Student: The target is a Roadblock/LC7 domain-containing protein from Xanthomonadales: MSANTVPFPVQSRQFGKYFEYSRYNEVVRAMHGMLAGIPDGQACVLSTLDGHHLAHAAAPMLDAPRLAAVSSSLANMAETLTRDLGQHGFVDMVVQTDGGIAVIQRVPRPGQQMVMLTATGHETNPGLLASLTRHCATTISTLCTPSRDR

The starting design is a 92-residue minibinder: PEPVEIEIEKINDLGSLKATAKTEDDEMTLYLNPQENGTYIVFGKDNDGDPQEAEVAVLDEDLSIEEIAAVVFREMVKAKREGIAGIRVTIR

The two are predicted to dock like this:
């Protein structure tokens, strides 16, 4: 028996701050479950608002930690825009590309929110994608470590 | 190599396991999360420490879960000492 070990740049996976480690597969299953219902689904990435990758369901070639950093930056900019418009929070952000559609939504949690990115090809309706993403985000929110403000 | 004392506990019905691993000098709790492709996502946590993470591929079908946990523990302890938070481990 032998082991070959290489560094893997996870940057700062902080899963334990938001979930019990025993819930990792429940979180990943919710994301895979959503994508399985989307024929042209490509990725789902969960991150902190600070850009830390927490979990994902995506093809191996996609850089989930980088997507986490980008999606958190976009979410923070959307919050700034919403505030400058005199509003209280963005609902979702839709990004249309030459290869498909991405939706970015907040995942509410007492204390500190998370961000979810879902990406598909062009076959998925943006409104449907936003609805499916919100449902997945709600499921994941129920899995978070209980709030200390109770 | 120094023998690793391993105690295993099932923690959910999705196959996740908690392994308490220790040697004379080091102790870590491992959360082993089997994936559909036969790999594991493993989190390691010591008494004081920042969490560590491993992606683990097991190519030897005859290894027990205790043997897998022991190898991952040793690799995570080594990575921790080098300031490395995440590793990819292939066990043969």
């Amino acid at each position: 028996m032998s082991a070959n070990t290489v560094p893997f740049p996870v940057q700062s996976r902080q899963f334990g701050k938001y979930f019990e480690y025993s819930r990792y597969n429940e979180v990943v299953r919710a994301m895979h479950g959503m994508l399985a219902g989307i024929p042209d689904g490509q990725a789902c990435v969960l991150s902190t608002l600070d850009g830390h990758h927490l979990a994902h369901a995506a093809a191996p070639m996609l850089d989930a930690p980088r997507l986490a950093a980008v999606s958190s930056s976009l979410a923070n900019m959307a919050e700034t825009l919403t505030r400058d418009l005199g509003q209280h929070g963005f609902v979702d952000m839709v990004v249309q590309t030459d290869g498909g559609i991405a939706v970015i939504q907040r995942v509410p949690r007492p204390g500190q929110q998370m961000v979810m990115l879902t990406a598909t090809g062009h076959e998925t309706n943006p409104g449907l994608l936003a609805s499916l993403t919100r449902h997945c985000a709600t499921t994941i929110s129920t899995l978070c470590t209980p709030s200390r403000d109770r | 190599p120094e023998p690793v004392e391993i105690e295993i506990e099932k923690i959910n019905d999705l196959g996740s396991l908690k392994a308490t691993a220790k040697t004379e000098d080091d102790e870590m709790t491992l959360y082993l999360n089997p994936q559909e492709n036969g790999t594991y996502i493993v989190f390691g946590k010591d008494n004081d420490g920042d969490p560590q993470e491993a992606e683990v591929a097991v190519l030897d079908e005859d290894l027990s879960i205790e043997e897998i946990a022991a190898v991952v523990f040793r690799e995570m302890v080594k990575a921790k000492r080098e300031g490395i938070a995440g590793i990819r481990v292939t066990i043969r």

Where do they meet?

Tutor: The target's extended N-terminal stretch runs alongside the binder's sixth strand, held by backbone hydrogen bonds. Its helical residues Phe15, Tyr21, Ser22, Tyr24, Asn25, Glu26 and Arg29 meet the binder's sheet and a nearby loop. All the structures and outcomes here are computed, not measured.

Student: The first trial is Ile41Val. The binder's Ile41, on the fourth strand, rests against the target's Tyr24. What happens?

Tutor: The modelled interaction is about as strong as before. Valine still reaches Tyr24, so isoleucine's extra carbon seems dispensable. The starting design remains the running best.

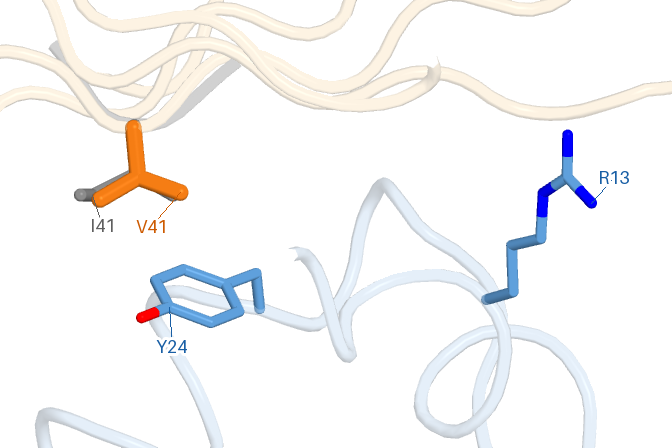
Ile41Val near the target's Arg13 and Tyr24, with the old side chain gray, the new one orange and target residues blue. Here and below, any dashes link polar atoms that lie close in one sampled model; some don't hold up in repeat predictions, and the text doesn't count them.

Student: What about Gln35Ser with Ile91Leu? Gln35, on the third strand, hydrogen-bonds to the target's Asn25, and Ile91, on the sixth, touches its Met1.

Tutor: The score does not separate this pair from the running best, so neither is kept. The shorter serine makes no lasting target contact, and Leu91 lies against Ala3. The lost hydrogen bond may matter little, unless the other replacement compensates.

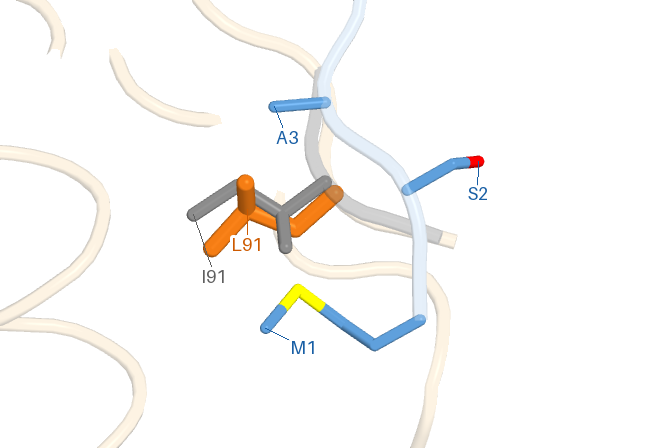
Ile91Leu beside the target's Met1, Ser2 and Ala3.

Student: Next is Arg88Trp, on the sixth strand. Arg88 pairs its backbone with the target's Val6 and leans on Phe8.

Tutor: This variant is predicted to bind more tightly and becomes the running best. Trp88 keeps the backbone bond and covers Val6, Phe8 and Pro9, while the binder's Glu53 also reaches Phe8. A broad aromatic ring probably suits this nonpolar stretch better than a flexible, charged chain.

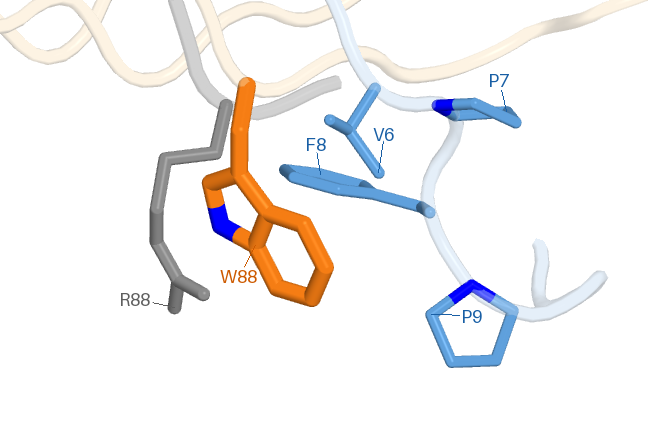
Arg88Trp with the target's Val6, Pro7, Phe8 and Pro9.

Student: And Asn33Thr? Asn33 sits on the third strand, against the target's Tyr24 and Asn25.

Tutor: The modelled interaction gets much weaker, and the replacement is dropped. The binder can no longer be placed reliably, so there are no new contacts to read. Threonine branches close to the backbone and may fit poorly against the helix, but that is conjecture.

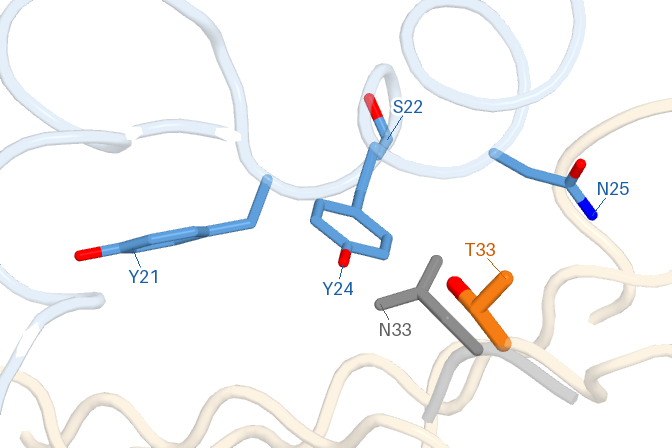
Asn33Thr with the target's Tyr21, Ser22, Tyr24 and Asn25.

Student: How does Trp88Tyr fare? The tryptophan lies over the target's Val6, Phe8 and Pro9.

Tutor: Predicted binding is essentially unchanged, and Trp88 stays. Tyrosine retains the backbone bond to Val6 and the packing with Phe8 and Pro9, though it no longer packs against Val6. That suggests either aromatic ring can serve here.

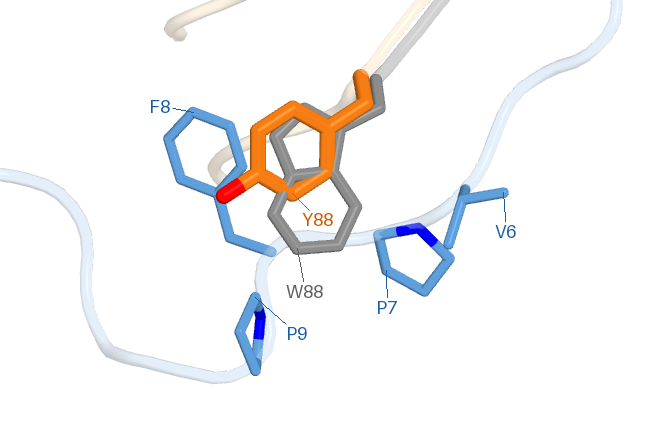
Trp88Tyr alongside the target's Val6, Pro7, Phe8 and Pro9.

Student: Now Leu14Tyr with Phe43Ser. Leu14, in a loop, touches the target's Asn25, Glu26 and Arg29. Phe43, on the fourth strand, meets its Phe15, Tyr21 and Tyr24.

Tutor: By the score this design is far inferior, and it is set aside. No trustworthy binding arrangement emerges. Serine would leave a gap in the aromatic cluster, and tyrosine might crowd the helix, but the trial cannot separate these effects.

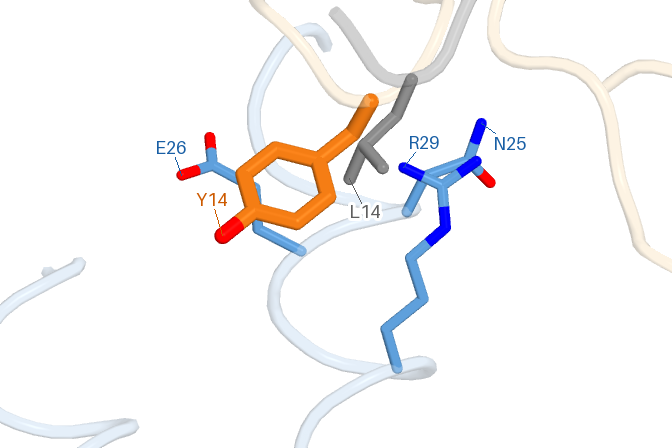
Leu14Tyr near the target's Asn25, Glu26 and Arg29.

Student: What of Leu63Ala with Glu75Tyr? The loop residue Leu63 contacts the target's Met1. Glu75, on the binder's helix, touches Ala3 and hydrogen-bonds to Thr5.

Tutor: They come out level by the score, leaving the running best as it is. Ala63 only grazes Met1, which the binder's Glu67 now contacts. Tyr75 lies against Ala3 and Thr5 and hydrogen-bonds to Ala3's backbone, while the binder's Glu53 loses its salt bridge to Arg13. Gains and losses may cancel.

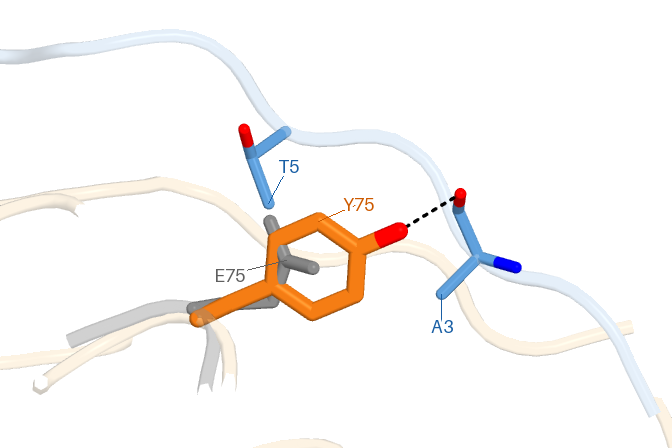
Glu75Tyr beside the target's Ala3 and Thr5.

Student: What does Asn33His do? The asparagine still rests against the target's Tyr24 and Asn25.

Tutor: The modelled interaction gets stronger, and His33 joins Trp88 in the running best. Histidine keeps both contacts, adds Ser22 and hydrogen-bonds to the backbone of Tyr21. Its flat, polar ring seems to reach farther along the helix. Like asparagine, and unlike threonine, it is unbranched next to the backbone.

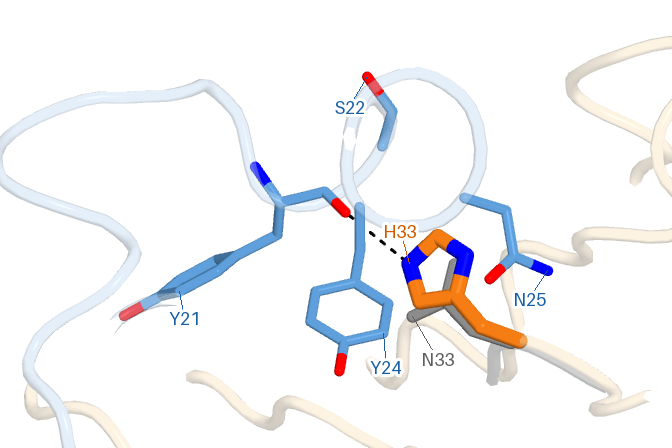
Asn33His with the target's Tyr21, Ser22, Tyr24 and Asn25.

Student: Then Val89Ile, on the sixth strand, where valine just brushes the target's Ala3, Asn4 and Thr5?

Tutor: There is no appreciable change in predicted binding, so valine stays. Isoleucine skims the same residues, and its added carbon apparently finds nothing to fill.

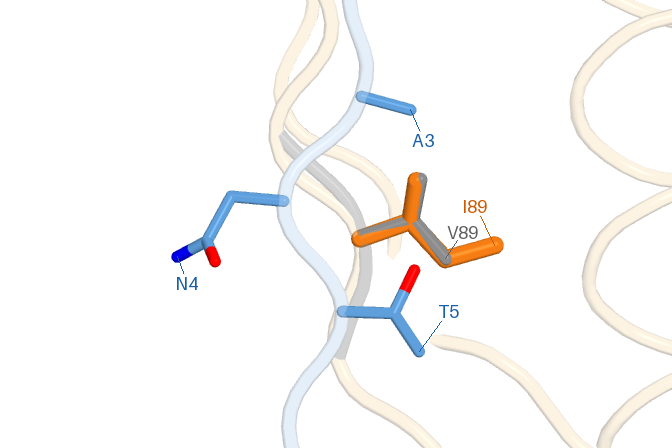
Val89Ile next to the target's Ala3, Asn4 and Thr5.

Student: Consider Ile11Phe with Phe43Asn. Ile11, in a loop, touches the target's Ser22, and Phe43 sits among Phe15, Tyr21 and Tyr24.

Tutor: This pair is predicted to bind far more weakly and is not kept. Its position on the target is uncertain. Both designs that put a small polar residue at 43 fare badly, which suggests the ring matters, although each carries a second replacement that could be responsible.

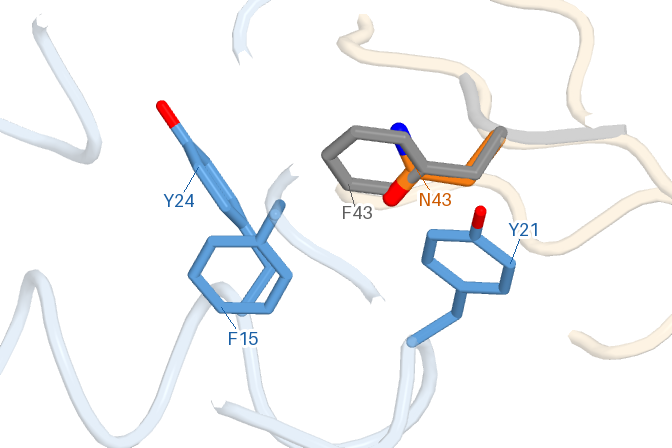
Phe43Asn, with the variant laid onto the earlier design's pose, among the target's Phe15, Tyr21 and Tyr24.

Student: What about Leu14Ser alone? Leucine lies across the target's Asn25, Glu26 and Arg29.

Tutor: The modelled interaction weakens sharply, so Leu14 stays. Serine loses Glu26 and scarcely reaches Asn25 and Arg29. Although those residues are polar, their side chains contain carbon segments that leucine can cover, and serine is probably too short to do so.

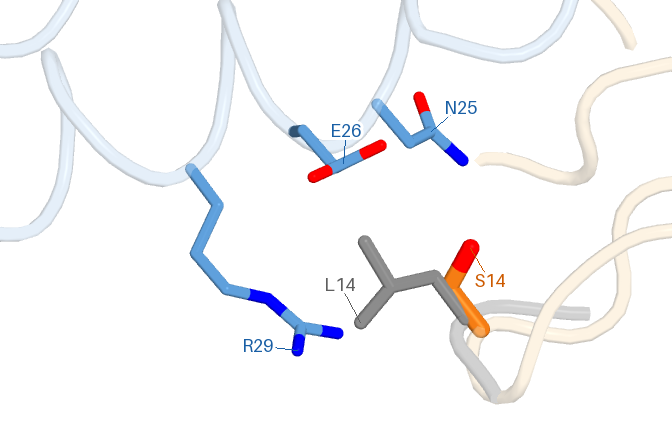
Leu14Ser facing the target's Asn25, Glu26 and Arg29.

Student: And Leu14Gly, replacing that same leucine against the helix?

Tutor: It is far inferior to the running best by the score and is discarded. Only a faint contact with Arg29 remains. As with serine, lost packing is the likely cause, and glycine may also loosen the loop.

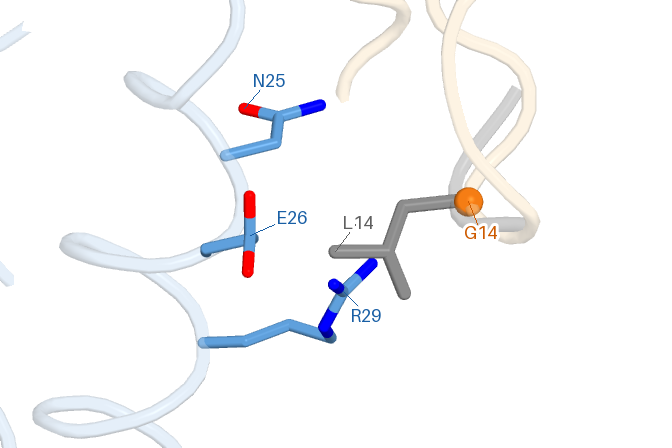
Leu14Gly facing the target's Asn25, Glu26 and Arg29.

Student: Next come Lys10Pro and Glu75Asp. Lys10, on the first strand, has no persistent target contact. Glu75 touches the target's Ala3 and hydrogen-bonds to Thr5.

Tutor: The pair is superior by the score, and both enter the running best. Pro10 also stays clear of the target, while Asp75 keeps the Thr5 bond and touches Pro7. The binder's Glu53 gives up Phe8 and its Arg13 salt bridge for hydrogen bonds to Ser12 and the backbone of Gln14, and Val71 leaves Met1.

In this design the strand pairing is also offset, with Trp88 bonding to Phe8's backbone and Gly86 to Val10's. The shorter acid may favor that alignment, or proline may stiffen the binder, but neither can be credited alone.

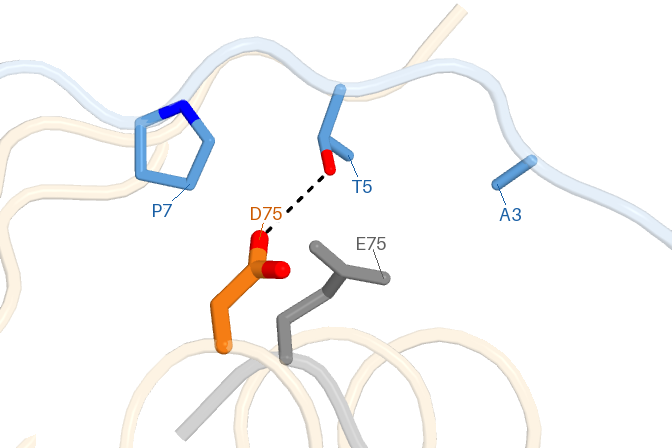
Glu75Asp with the target's Ala3, Thr5 and Pro7.

Student: How about Pro51Val? Pro51, on the fifth strand, makes only glancing contact with the target's Tyr21.

Tutor: Binding is predicted to be weaker, so proline stays. Val51 does press against Tyr21, and its backbone hydrogen-bonds to Arg13, but the binder shifts. Despite some new contacts elsewhere, Phe43 loses the target's Phe15, Lys45 loses Tyr21, and Glu53 loses its bond to Arg13's backbone. The local gain seems to cost a better overall fit.

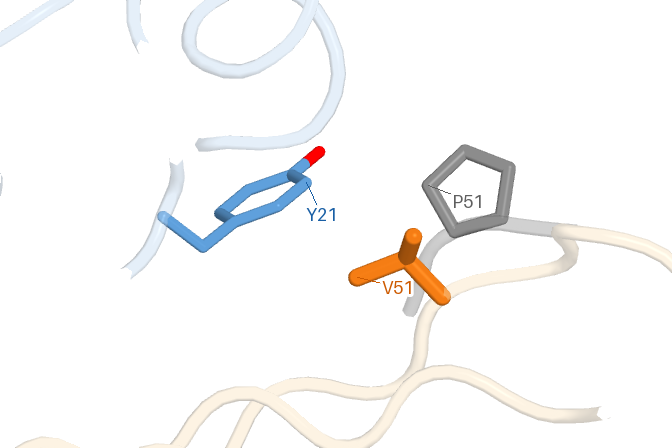
Pro51Val beside the target's Tyr21.

Student: What happens with Glu55Arg and Asp75Glu? Glu55, on the fifth strand, forms a salt bridge with the target's Arg13. Asp75 bonds to Thr5 and touches Pro7.

Tutor: The modelled interaction gets weaker, and neither is carried forward. Arg55 lies against Phe8, with the salt bridge gone, and Glu75 keeps Thr5 but loses Pro7. The binder moves, separating Phe43 from the target's Phe15 and Glu53 from Ser12. Placing a positive charge near Arg13 is a plausible cause, though the longer acid may contribute.

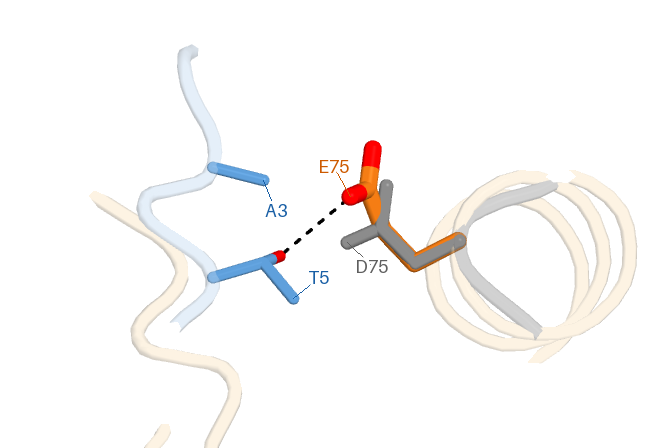
Asp75Glu, with the old binder laid onto the new pose, near the target's Ala3 and Thr5.

Student: And Trp88Arg? The tryptophan now pairs with the backbone of the target's Phe8 and rests on its ring.

Tutor: This reversal is inferior by the score, so Trp88 is retained. Arginine still touches Phe8, but its backbone bond returns to Val6. As the binder shifts, Phe43 parts from the target's Phe15 and Lys45 from Tyr21. Tryptophan thus outperforms arginine in both backgrounds, probably through better nonpolar packing.

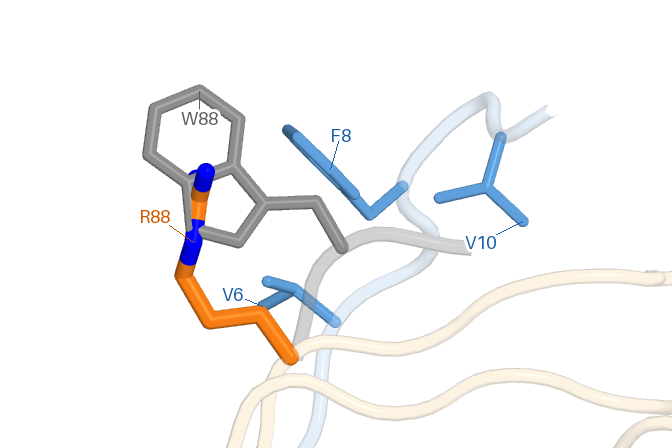
Trp88Arg with the target's Val6, Phe8 and Val10.

Student: What about Gly86Trp? Gly86, on the sixth strand, pairs its backbone with the target's Val10.

Tutor: The variant is predicted to bind much more weakly and is dropped. Trp86 bonds to and leans on Phe8 instead. The binder's Glu53 loses its bonds to the backbones of Arg13 and Gln14, and Glu55 loses its salt bridge. There may be no room for so large a ring in the running best's strand alignment.

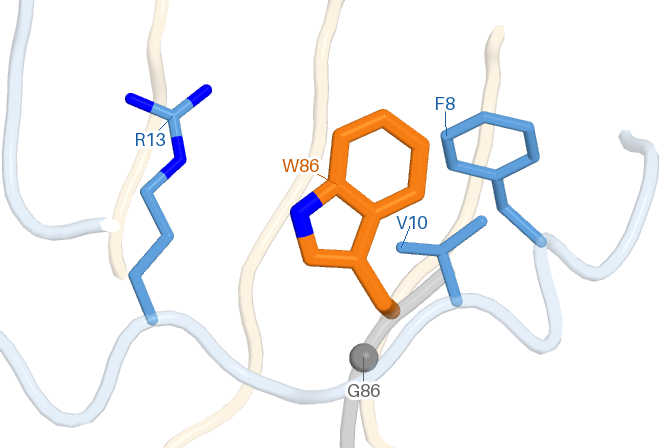
Gly86Trp near the target's Phe8, Val10 and Arg13.

Student: Which design is best overall?

Tutor: The one carrying Lys10Pro, Asn33His, Glu75Asp and Arg88Trp. It is far superior to the start by the score, and its interface is predicted with confidence.

Its sequence is: PEPVEIEIEPINDLGSLKATAKTEDDEMTLYLHPQENGTYIVFGKDNDGDPQEAEVAVLDEDLSIEEIAAVVFRDMVKAKREGIAGIWVTIR

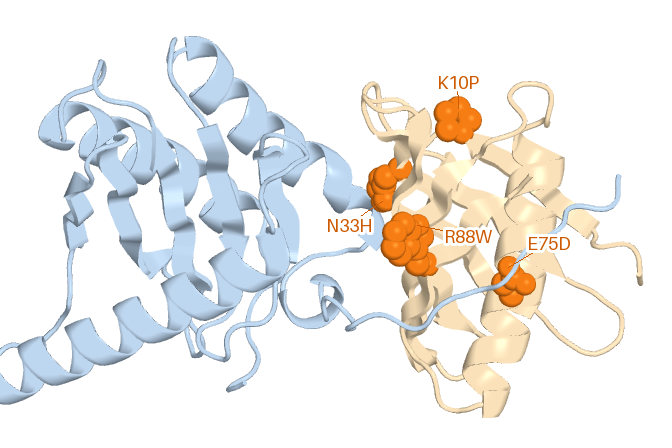
The whole final complex, with the target pale blue, the binder pale orange and the side chains that differ from the start as orange spheres.

Student: So what does this target want from a binder?

Tutor: Along the target's N-terminal stretch, the predictions favor backbone pairing with a strand that has glycine at 86 and an aromatic ring at 88 against Phe8. Tryptophan is the ring retained, though tyrosine matches it in an earlier design. Asp75 near Thr5 and Pro7 is favored in combination with Pro10. Glu53 and Glu55 offer hydrogen bonds and a negative charge to the target's Ser12, Arg13 and Gln14.

Against the target's helical residues, they favor leucine at 14, covering Asn25, Glu26 and Arg29, and histidine at 33, bonding to Tyr21's backbone. Phe43 probably anchors the cluster of Phe15, Tyr21 and Tyr24, although it is never replaced alone. Positions 41 and 89 tolerate either valine or isoleucine.

The predictions argue against a tiny residue at 14, threonine at 33, valine at 51, tryptophan at 86 and arginine at 88. Less certainly, they also disfavor small polar residues at 43 and a positive charge at 55.